Researcher: The target is an Lrp/AsnC family transcriptional regulator from unclassified Lentisphaerota.

Target sequence: MAGPAIATRQPGPVPFVLAIFRDAHYCAARMTSMRKMDATDVRIAHHLGVDGRVSNRELARRLGISEGSVRQRLGRLIAQGVVRITAQANLESQPDSFLAIVAVKIDGRQLTDCARRIAKLPSVLTTMIVTGRHDLMAVILAPSRRTLVDFVTNELSTIPGVMDSETSIVLKSLDFWVDVAKMFPKERMHE

Starting nanobody, numbered sequentially: QVQLQESGGGLVQAGGSLRLSCAAAGRSFRLLAMGWFRQAPGKEREFVGTMNWESGSTYYADSVKGRFIISRDNAKNTVYLQMNSLKPEDTAVYYCAALVQPRGSLSNRRYWGQGTQVTVSS

The predicted pose of the binder on its target:
Amino acid sequence: MAGPAIATRQPGPVPFVLAIFRDAHYCAARMTSMRKMDATDVRIAHHLGVDGRVSNRELARRLGISEGSVRQRLGRLIAQGVVRITAQANLESQPDSFLAIVAVKIDGRQLTDCARRIAKLPSVLTTMIVTGRHDLMAVILAPSRRTLVDFVTNELSTIPGVMDSETSIVLKSLDFWVDVAKMFPKERMHE
Amino acid sequence: QVQLQESGGGLVQAGGSLRLSCAAAGRSFRLLAMGWFRQAPGKEREFVGTMNWESGSTYYADSVKGRFIISRDNAKNTVYLQMNSLKPEDTAVYYCAALVQPRGSLSNRRYWGQGTQVTVSS
């Protein structure tokens, strides 16, 4: 459950849903109910997928509903983290950036805590808990090879539950789009 | 394939000092980092400090900055932890940790020592 509206994602806050992992049916049903889109919501999202700058007025016209209804629905979809409207950049436009996938083996009793800590590390674009040989995949975008090396040796290594890691450097990305804020973080805006 | 031998723990009065050491032994590996963690009774193991083996750069947990100093002997693959101005809350089992890359491997592996007890009496 990641999203840019982090500071306001609280339905006072959602009870820690990790107790829910033991009940996959409950967890899936709750997430589906919280984020279920009716047909109108889907049409709004689809129009935004084609043109992220489409106005509420134009959406209302196309859907045959009031502008107020569009505003309410879109506001809810954003607040619930179902959709996000941001600028994105194609990674191929940034040949000096290094993309890597770091596969991490984590002590099973610490998986959730380690995943949260890894997801917050500065170079991490996204974190996925996975099946297979490793427990977690972190996608790293770094401005230099030094930053990639430092991620493993200086950042990942401080987390006690992390046991092993394996880094795959991405040689070429195809149609990979990254939020502009993550590609050009504030500390680099003065360059 | 990598074995870590810790030494230097013991009982010390508050305000005192101790020096821990840990030697990494084994075949065909590249050291990436060596460092220290600790675990107090009833608590989770926590980071204390680490040294990047190539650069010699050190990083410390906030709770020990300015009091603990990591140093090394490269020739012996040995890391040291000088613990000064010890407090009762520093009481824990201290574990050496080494991050290595086995020769011919793409994986980085962490190895742990067996731990050494440090007890700080008030």

Modeller: Every structure and outcome here is a computed prediction, with no binding measurements behind it.

Researcher: Can I order the nanobody with S105P and N108W without worrying about losing binding?

Modeller: Yes, predicted binding improves, so this becomes the parent. In CDR3, N108 only pairs its backbone with the target's strand at S165. W108 keeps that pairing, hydrogen-bonds to S165 and the V152 backbone, and packs against L156, S157, V162, D164 and S165. Position 105 makes no steady contact either way. The pose shifts, costing CDR2 its hydrogen bonds to the target's T153 and N154. Burying a large ring between helix and strand plausibly helps, though this variant cannot separate the mutations.

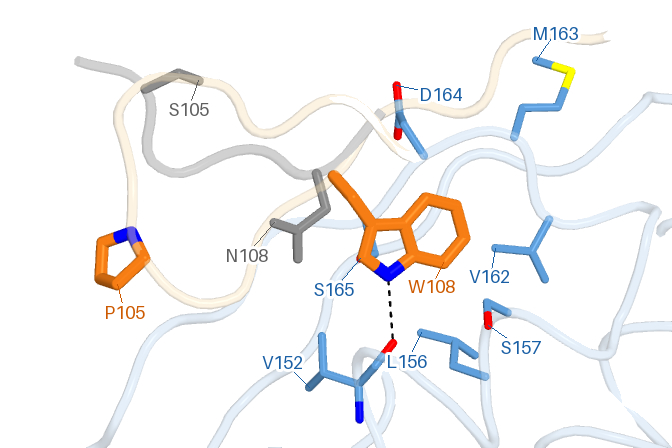
N108W and S105P, with old side chains gray, new ones orange, and target residues including V152, L156 and S165 blue. These views use one predicted model apiece and draw its polar contacts as dashes; some don't hold up in repeat predictions, and the text doesn't count them.

Researcher: Does W108H reduce affinity for the target?

Modeller: Yes, predicted affinity falls sharply, and no reliable pose emerges. Histidine is smaller and more polar, so it probably cannot fill tryptophan's place beside the target's L156 and V162.

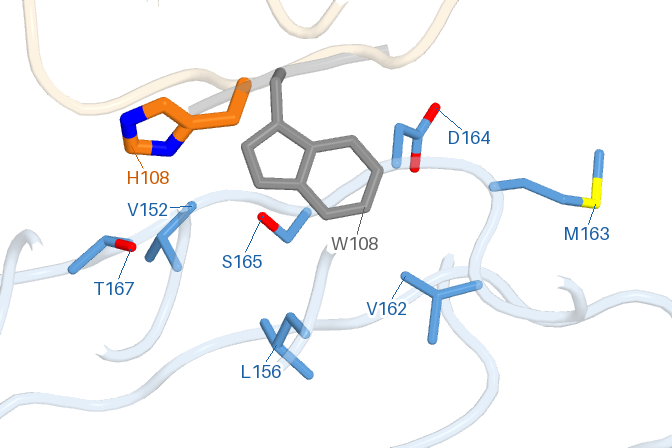
W108H near the target's V152, L156 and V162.

Researcher: Consider W108D with R110Q. Does that raise, lower or preserve binding?

Modeller: It lowers predicted binding greatly, leaving the placement uncertain. Aspartate brings charge to a partly hydrophobic site. In the parent, CDR3's R110 hydrogen-bonds to the target's backbone at S157, I159 and V162, which the shorter, neutral glutamine may not manage. Either mutation could be responsible.

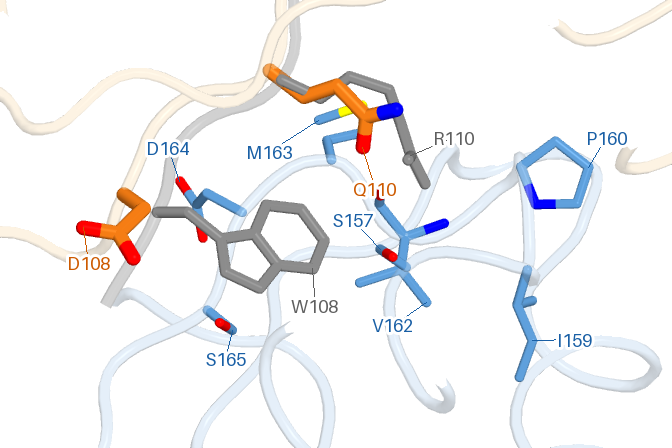
W108D and R110Q laid onto the parent's pose, near the target's S157, I159, V162 and S165.

Researcher: Does the W108P variant bind more tightly than the parent?

Modeller: No, modelled binding is far weaker, without a dependable pose. Proline removes the indole ring and also lacks the backbone NH useful for pairing with the target's strand.

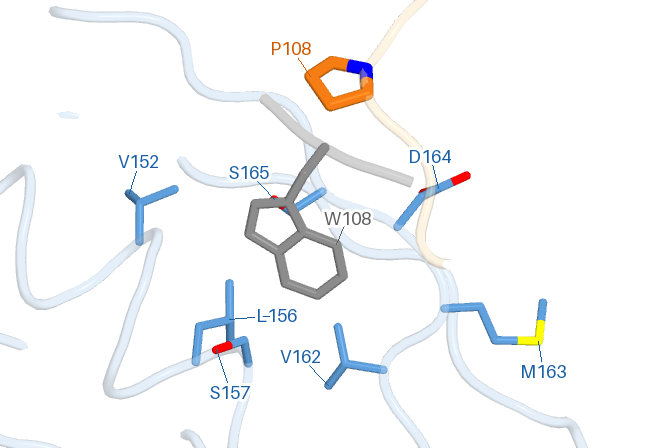
W108P laid onto the parent's pose, near the target's L156 and S165.

Researcher: Would Y59W with L99V be a step backward?

Modeller: Yes, predicted binding worsens severely. In the parent, CDR2's Y59 rests on the target's T158 and CDR3's L99 on S157. Enlarging one and shortening the other may spoil the fit along that helix, but the variant has no trustworthy pose to check.

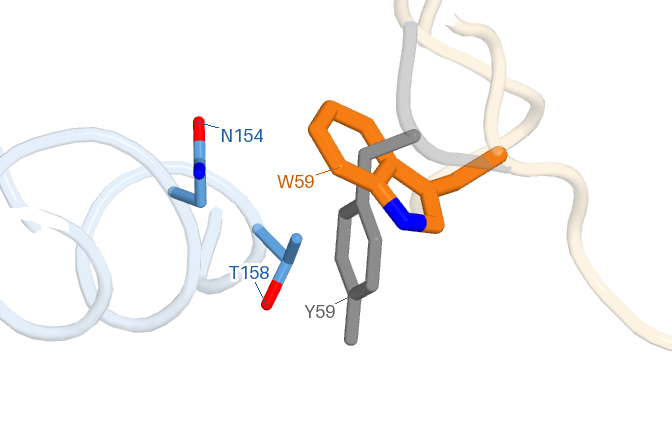
Y59W beside the target's N154 and T158.

Researcher: I only have budget for variants that improve binding. Does S107K with W108N qualify?

Modeller: It doesn't; computed binding drops a long way. In CDR3, K107 trades serine's hydrogen bond to the target's T167 backbone for packing on E166. N108 keeps the bonds to S165 and touches V152, but loses tryptophan's broad packing. Strand pairing alone seems insufficient to match the parent.

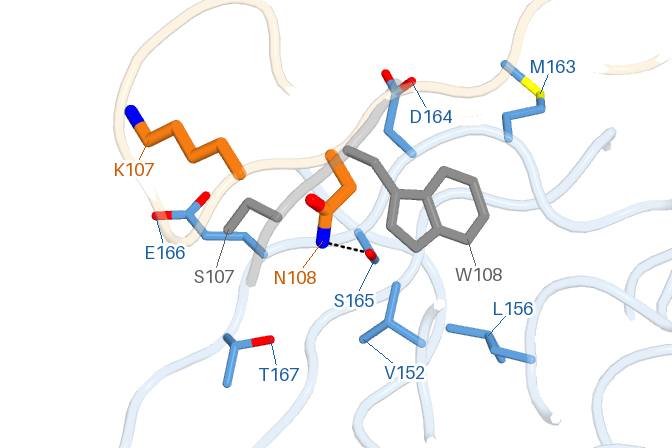
W108N and S107K near the target's V152, S165, E166 and T167.

Researcher: Can I safely order Y59S with R110L?

Modeller: No, binding is expected to drop. S59 loses the target's T158 and only grazes N154. Leucine's side chain cannot donate arginine's hydrogen bonds, and in a different pose its backbone pairs with the target's S165 instead of M163.

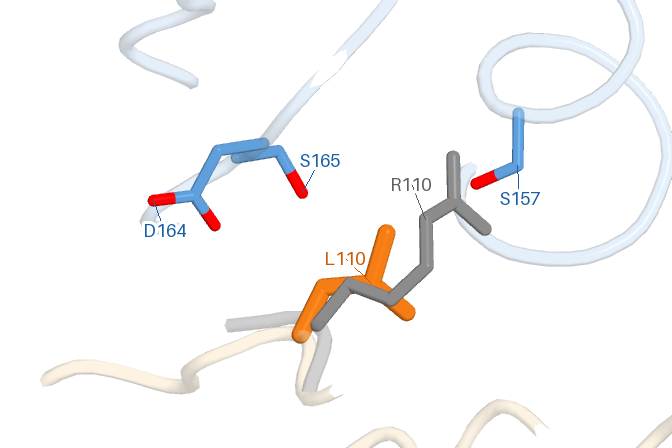
R110L near the target's S157, D164 and S165, with the old binder laid onto the new pose.

Researcher: Do A33R and V100I together reduce affinity?

Modeller: No, predicted affinity increases, and both carry forward. In CDR1, A33 has no steady contact, whereas the longer R33 packs on the target's T153 and N154, suiting that polar stretch of helix. CDR3's position 100 has no lasting contact before or after. The added reach is a plausible explanation, but an indirect contribution from I100 remains possible.

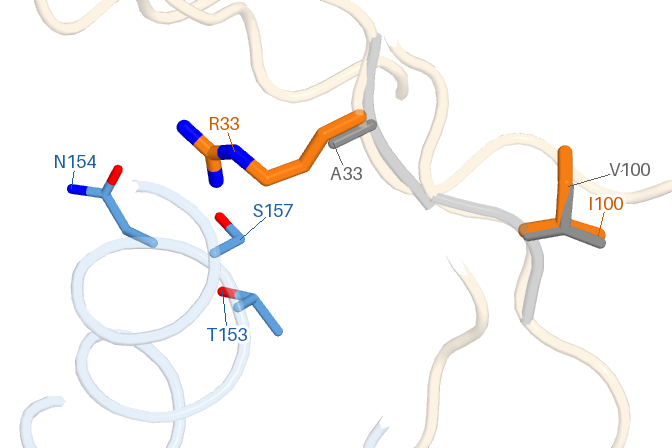
A33R and V100I near the target's T153, N154 and S157.

Researcher: Consider L32F with W108Y. What happens to binding?

Modeller: It falls steeply in the prediction. CDR1's F32 packs on the target's T153, as leucine does. Y108 retains V152 packing and the S165 backbone pairing, but loses tryptophan's other contacts, including L156 and V162. That suggests an aromatic ring alone is not enough, although F32 may share the blame.

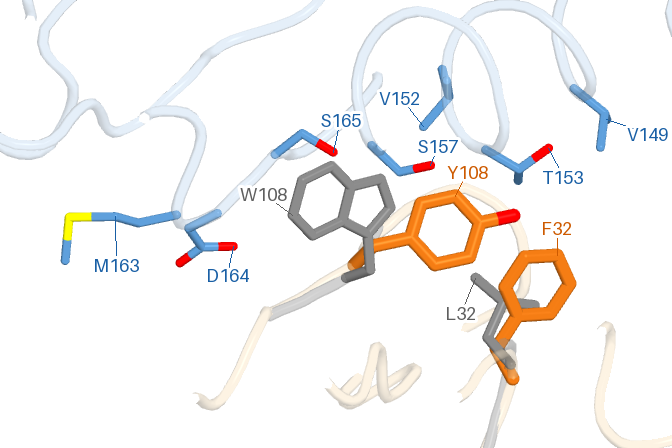
W108Y and L32F near the target's V152, T153 and S165.

Researcher: Does the Y59L, R110N variant bind more tightly than the parent?

Modeller: No, it is predicted to be much weaker. L59 only brushes the target's N154 and loses T158. N110 bonds to S165 in a shifted pose, giving up arginine's bonds around S157 to M163. Asparagine is polar, but probably too short to replace them.

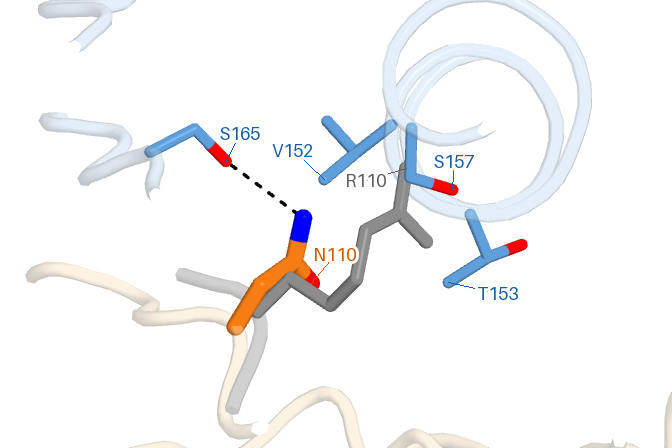
R110N near the target's S157 and S165, with the old binder laid onto the new pose.

Researcher: Would R110Y be a step backward?

Modeller: Yes, a large one in the prediction, with no convincing pose. As a single mutation, it shows that R110 itself matters. Arginine's flexible, positive side chain can donate hydrogen bonds to several backbone carbonyls where the target's helix ends, which tyrosine presumably cannot imitate.

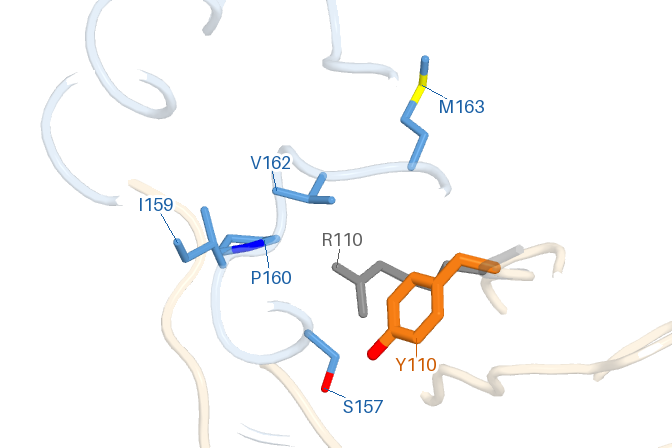
R110Y laid onto the parent's pose, near the target's S157, I159 and V162.

Researcher: Does R33A with W108I earn a place in my budget?

Modeller: No, modelled binding goes down heavily and the pose shifts. A33 gives up the target's T153 and N154. I108 keeps packing on V152 and L156 and pairing with S165, but covers less and offers no side-chain hydrogen bond. Both losses may contribute.

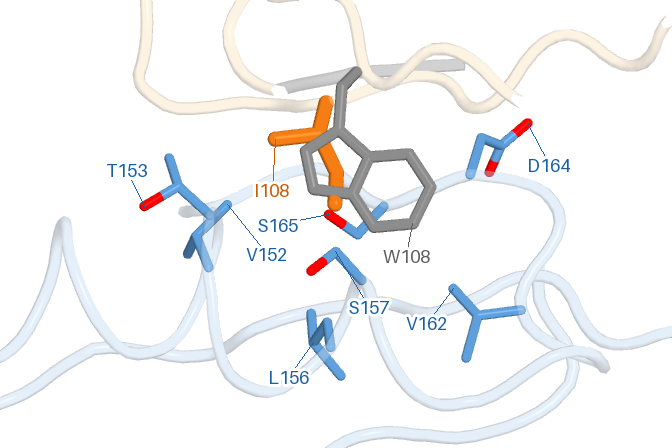
W108I near the target's V152, L156 and S165.

Researcher: Can I order Y59F without losing binding?

Modeller: Yes, predicted binding holds about steady, so the parent keeps Y59. Phenylalanine still packs on the target's T158 while losing N154, suggesting that the hydroxyl is dispensable.

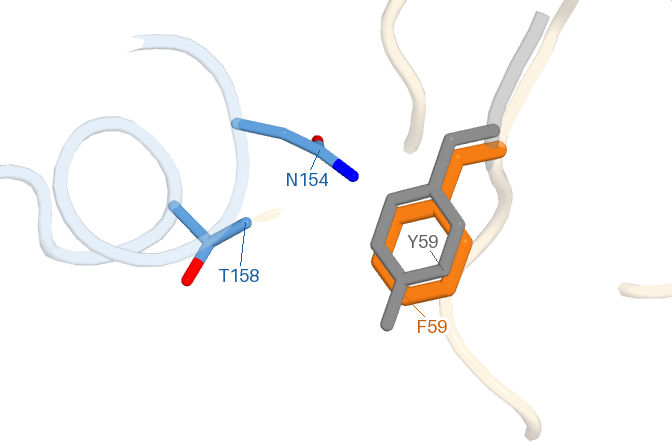
Y59F beside the target's N154 and T158.

Researcher: Does W108F with R109G reduce affinity?

Modeller: Yes, predicted affinity decreases drastically, and the pose is unresolved. Phenylalanine lacks tryptophan's size and ring NH. Glycine removes the salt bridge from CDR3's R109 to the target's D164 and may loosen the loop. Their effects cannot be separated here.

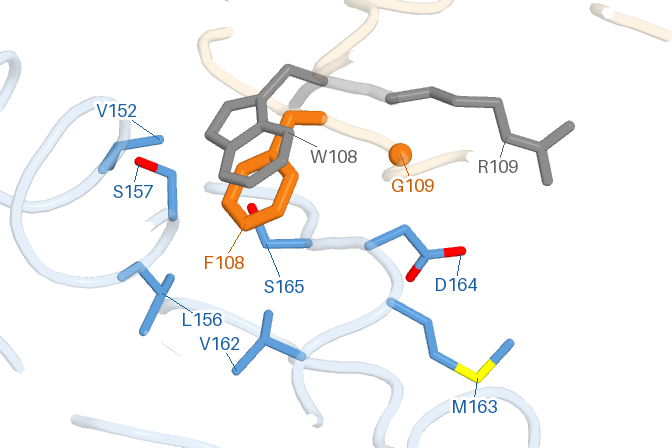
W108F and R109G near the target's L156, V162 and D164.

Researcher: Consider Y59Q with L99D. Is binding raised, lowered or preserved?

Modeller: Lowered considerably, according to the prediction. In a shifted pose, Q59 hardly reaches the target's N154 and T158, and D99 only skims S157. Although those residues are polar, they seem better served by nonpolar packing from these positions.

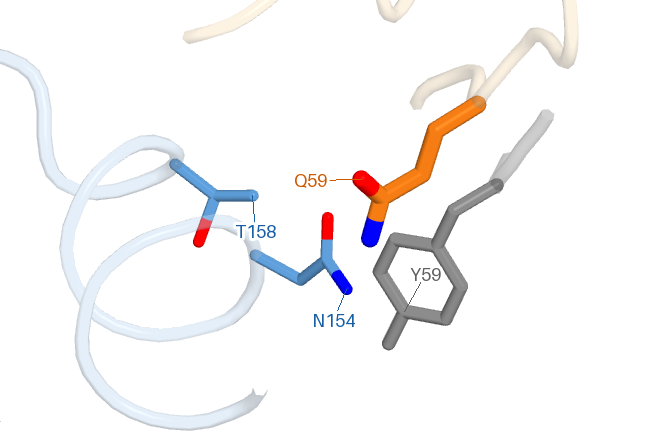
Y59Q beside the target's N154 and T158.

Researcher: Does the P102K variant bind more tightly than the parent?

Modeller: Yes, it is predicted to, and it becomes the parent. CDR3's P102 has no steady contact, while K102 packs against the target's D164 and E166 and forms salt bridges with both. Matching that acidic strand apparently outweighs small losses, including W108's packing on V152 and one of its bonds to S165.

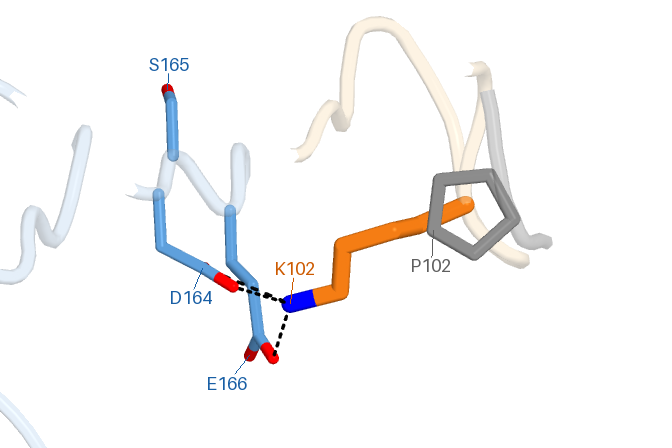
P102K near the target's D164, S165 and E166.

Researcher: Would K102Y with W108Y be a step backward?

Modeller: Yes, computed binding worsens. Y102 loses the salt bridges and scarcely meets the target's E166. Y108 keeps some packing but loses L156, D164 and the hydrogen bond to the V152 backbone. The binder's R103 picks up a salt bridge to E166, apparently without making up the difference.

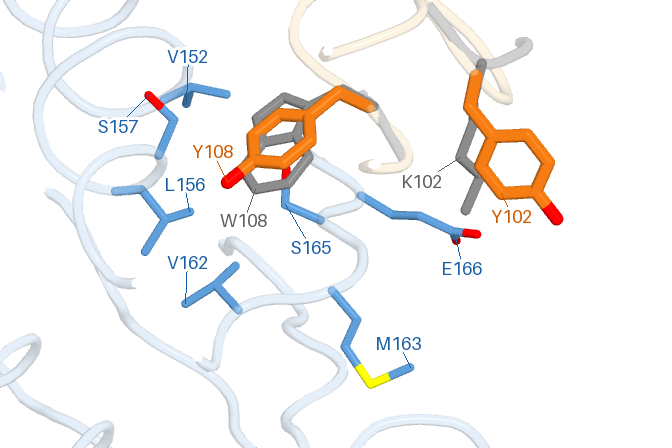
W108Y and K102Y near the target's V152, L156, V162 and E166.

Researcher: Which design comes out best overall?

Modeller: The one carrying A33R, V100I, P102K, S105P and N108W. Its predicted binding is far better than the starting design's, and its interface is modelled with confidence.

Final sequence: QVQLQESGGGLVQAGGSLRLSCAAAGRSFRLLRMGWFRQAPGKEREFVGTMNWESGSTYYADSVKGRFIISRDNAKNTVYLQMNSLKPEDTAVYYCAALIQKRGPLSWRRYWGQGTQVTVSS

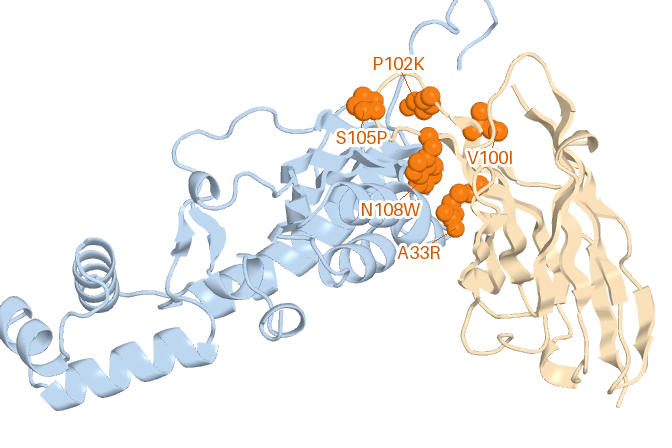
The final complex, with the target pale blue, the binder pale orange and side chains that differ from the start as orange spheres.

Researcher: What does this target want from a binder?

Modeller: The predictions favor a CDR3 that pairs with the target's strand around M163 to T167 and anchors two side chains beside it. Tryptophan at 108 fills the space between helix and strand, while arginine at 110 bonds to the backbone at the helix's end. Every variant replacing either fares worse, though many carry a second mutation.

Positive charge suits the target's D164 and E166: lysine at 102 helps on its own, and R109 also pairs with D164. Along the helix, the favored design has a long side chain at 33, tyrosine at 59, where phenylalanine does about as well, and leucine at 99. The binder's L106 and framework residues F37, F47 and W112 add packing, but no variant tests them.

The predictions argue against shrinking 108, replacing the arginine at 110, or making 59 and 99 small or polar together.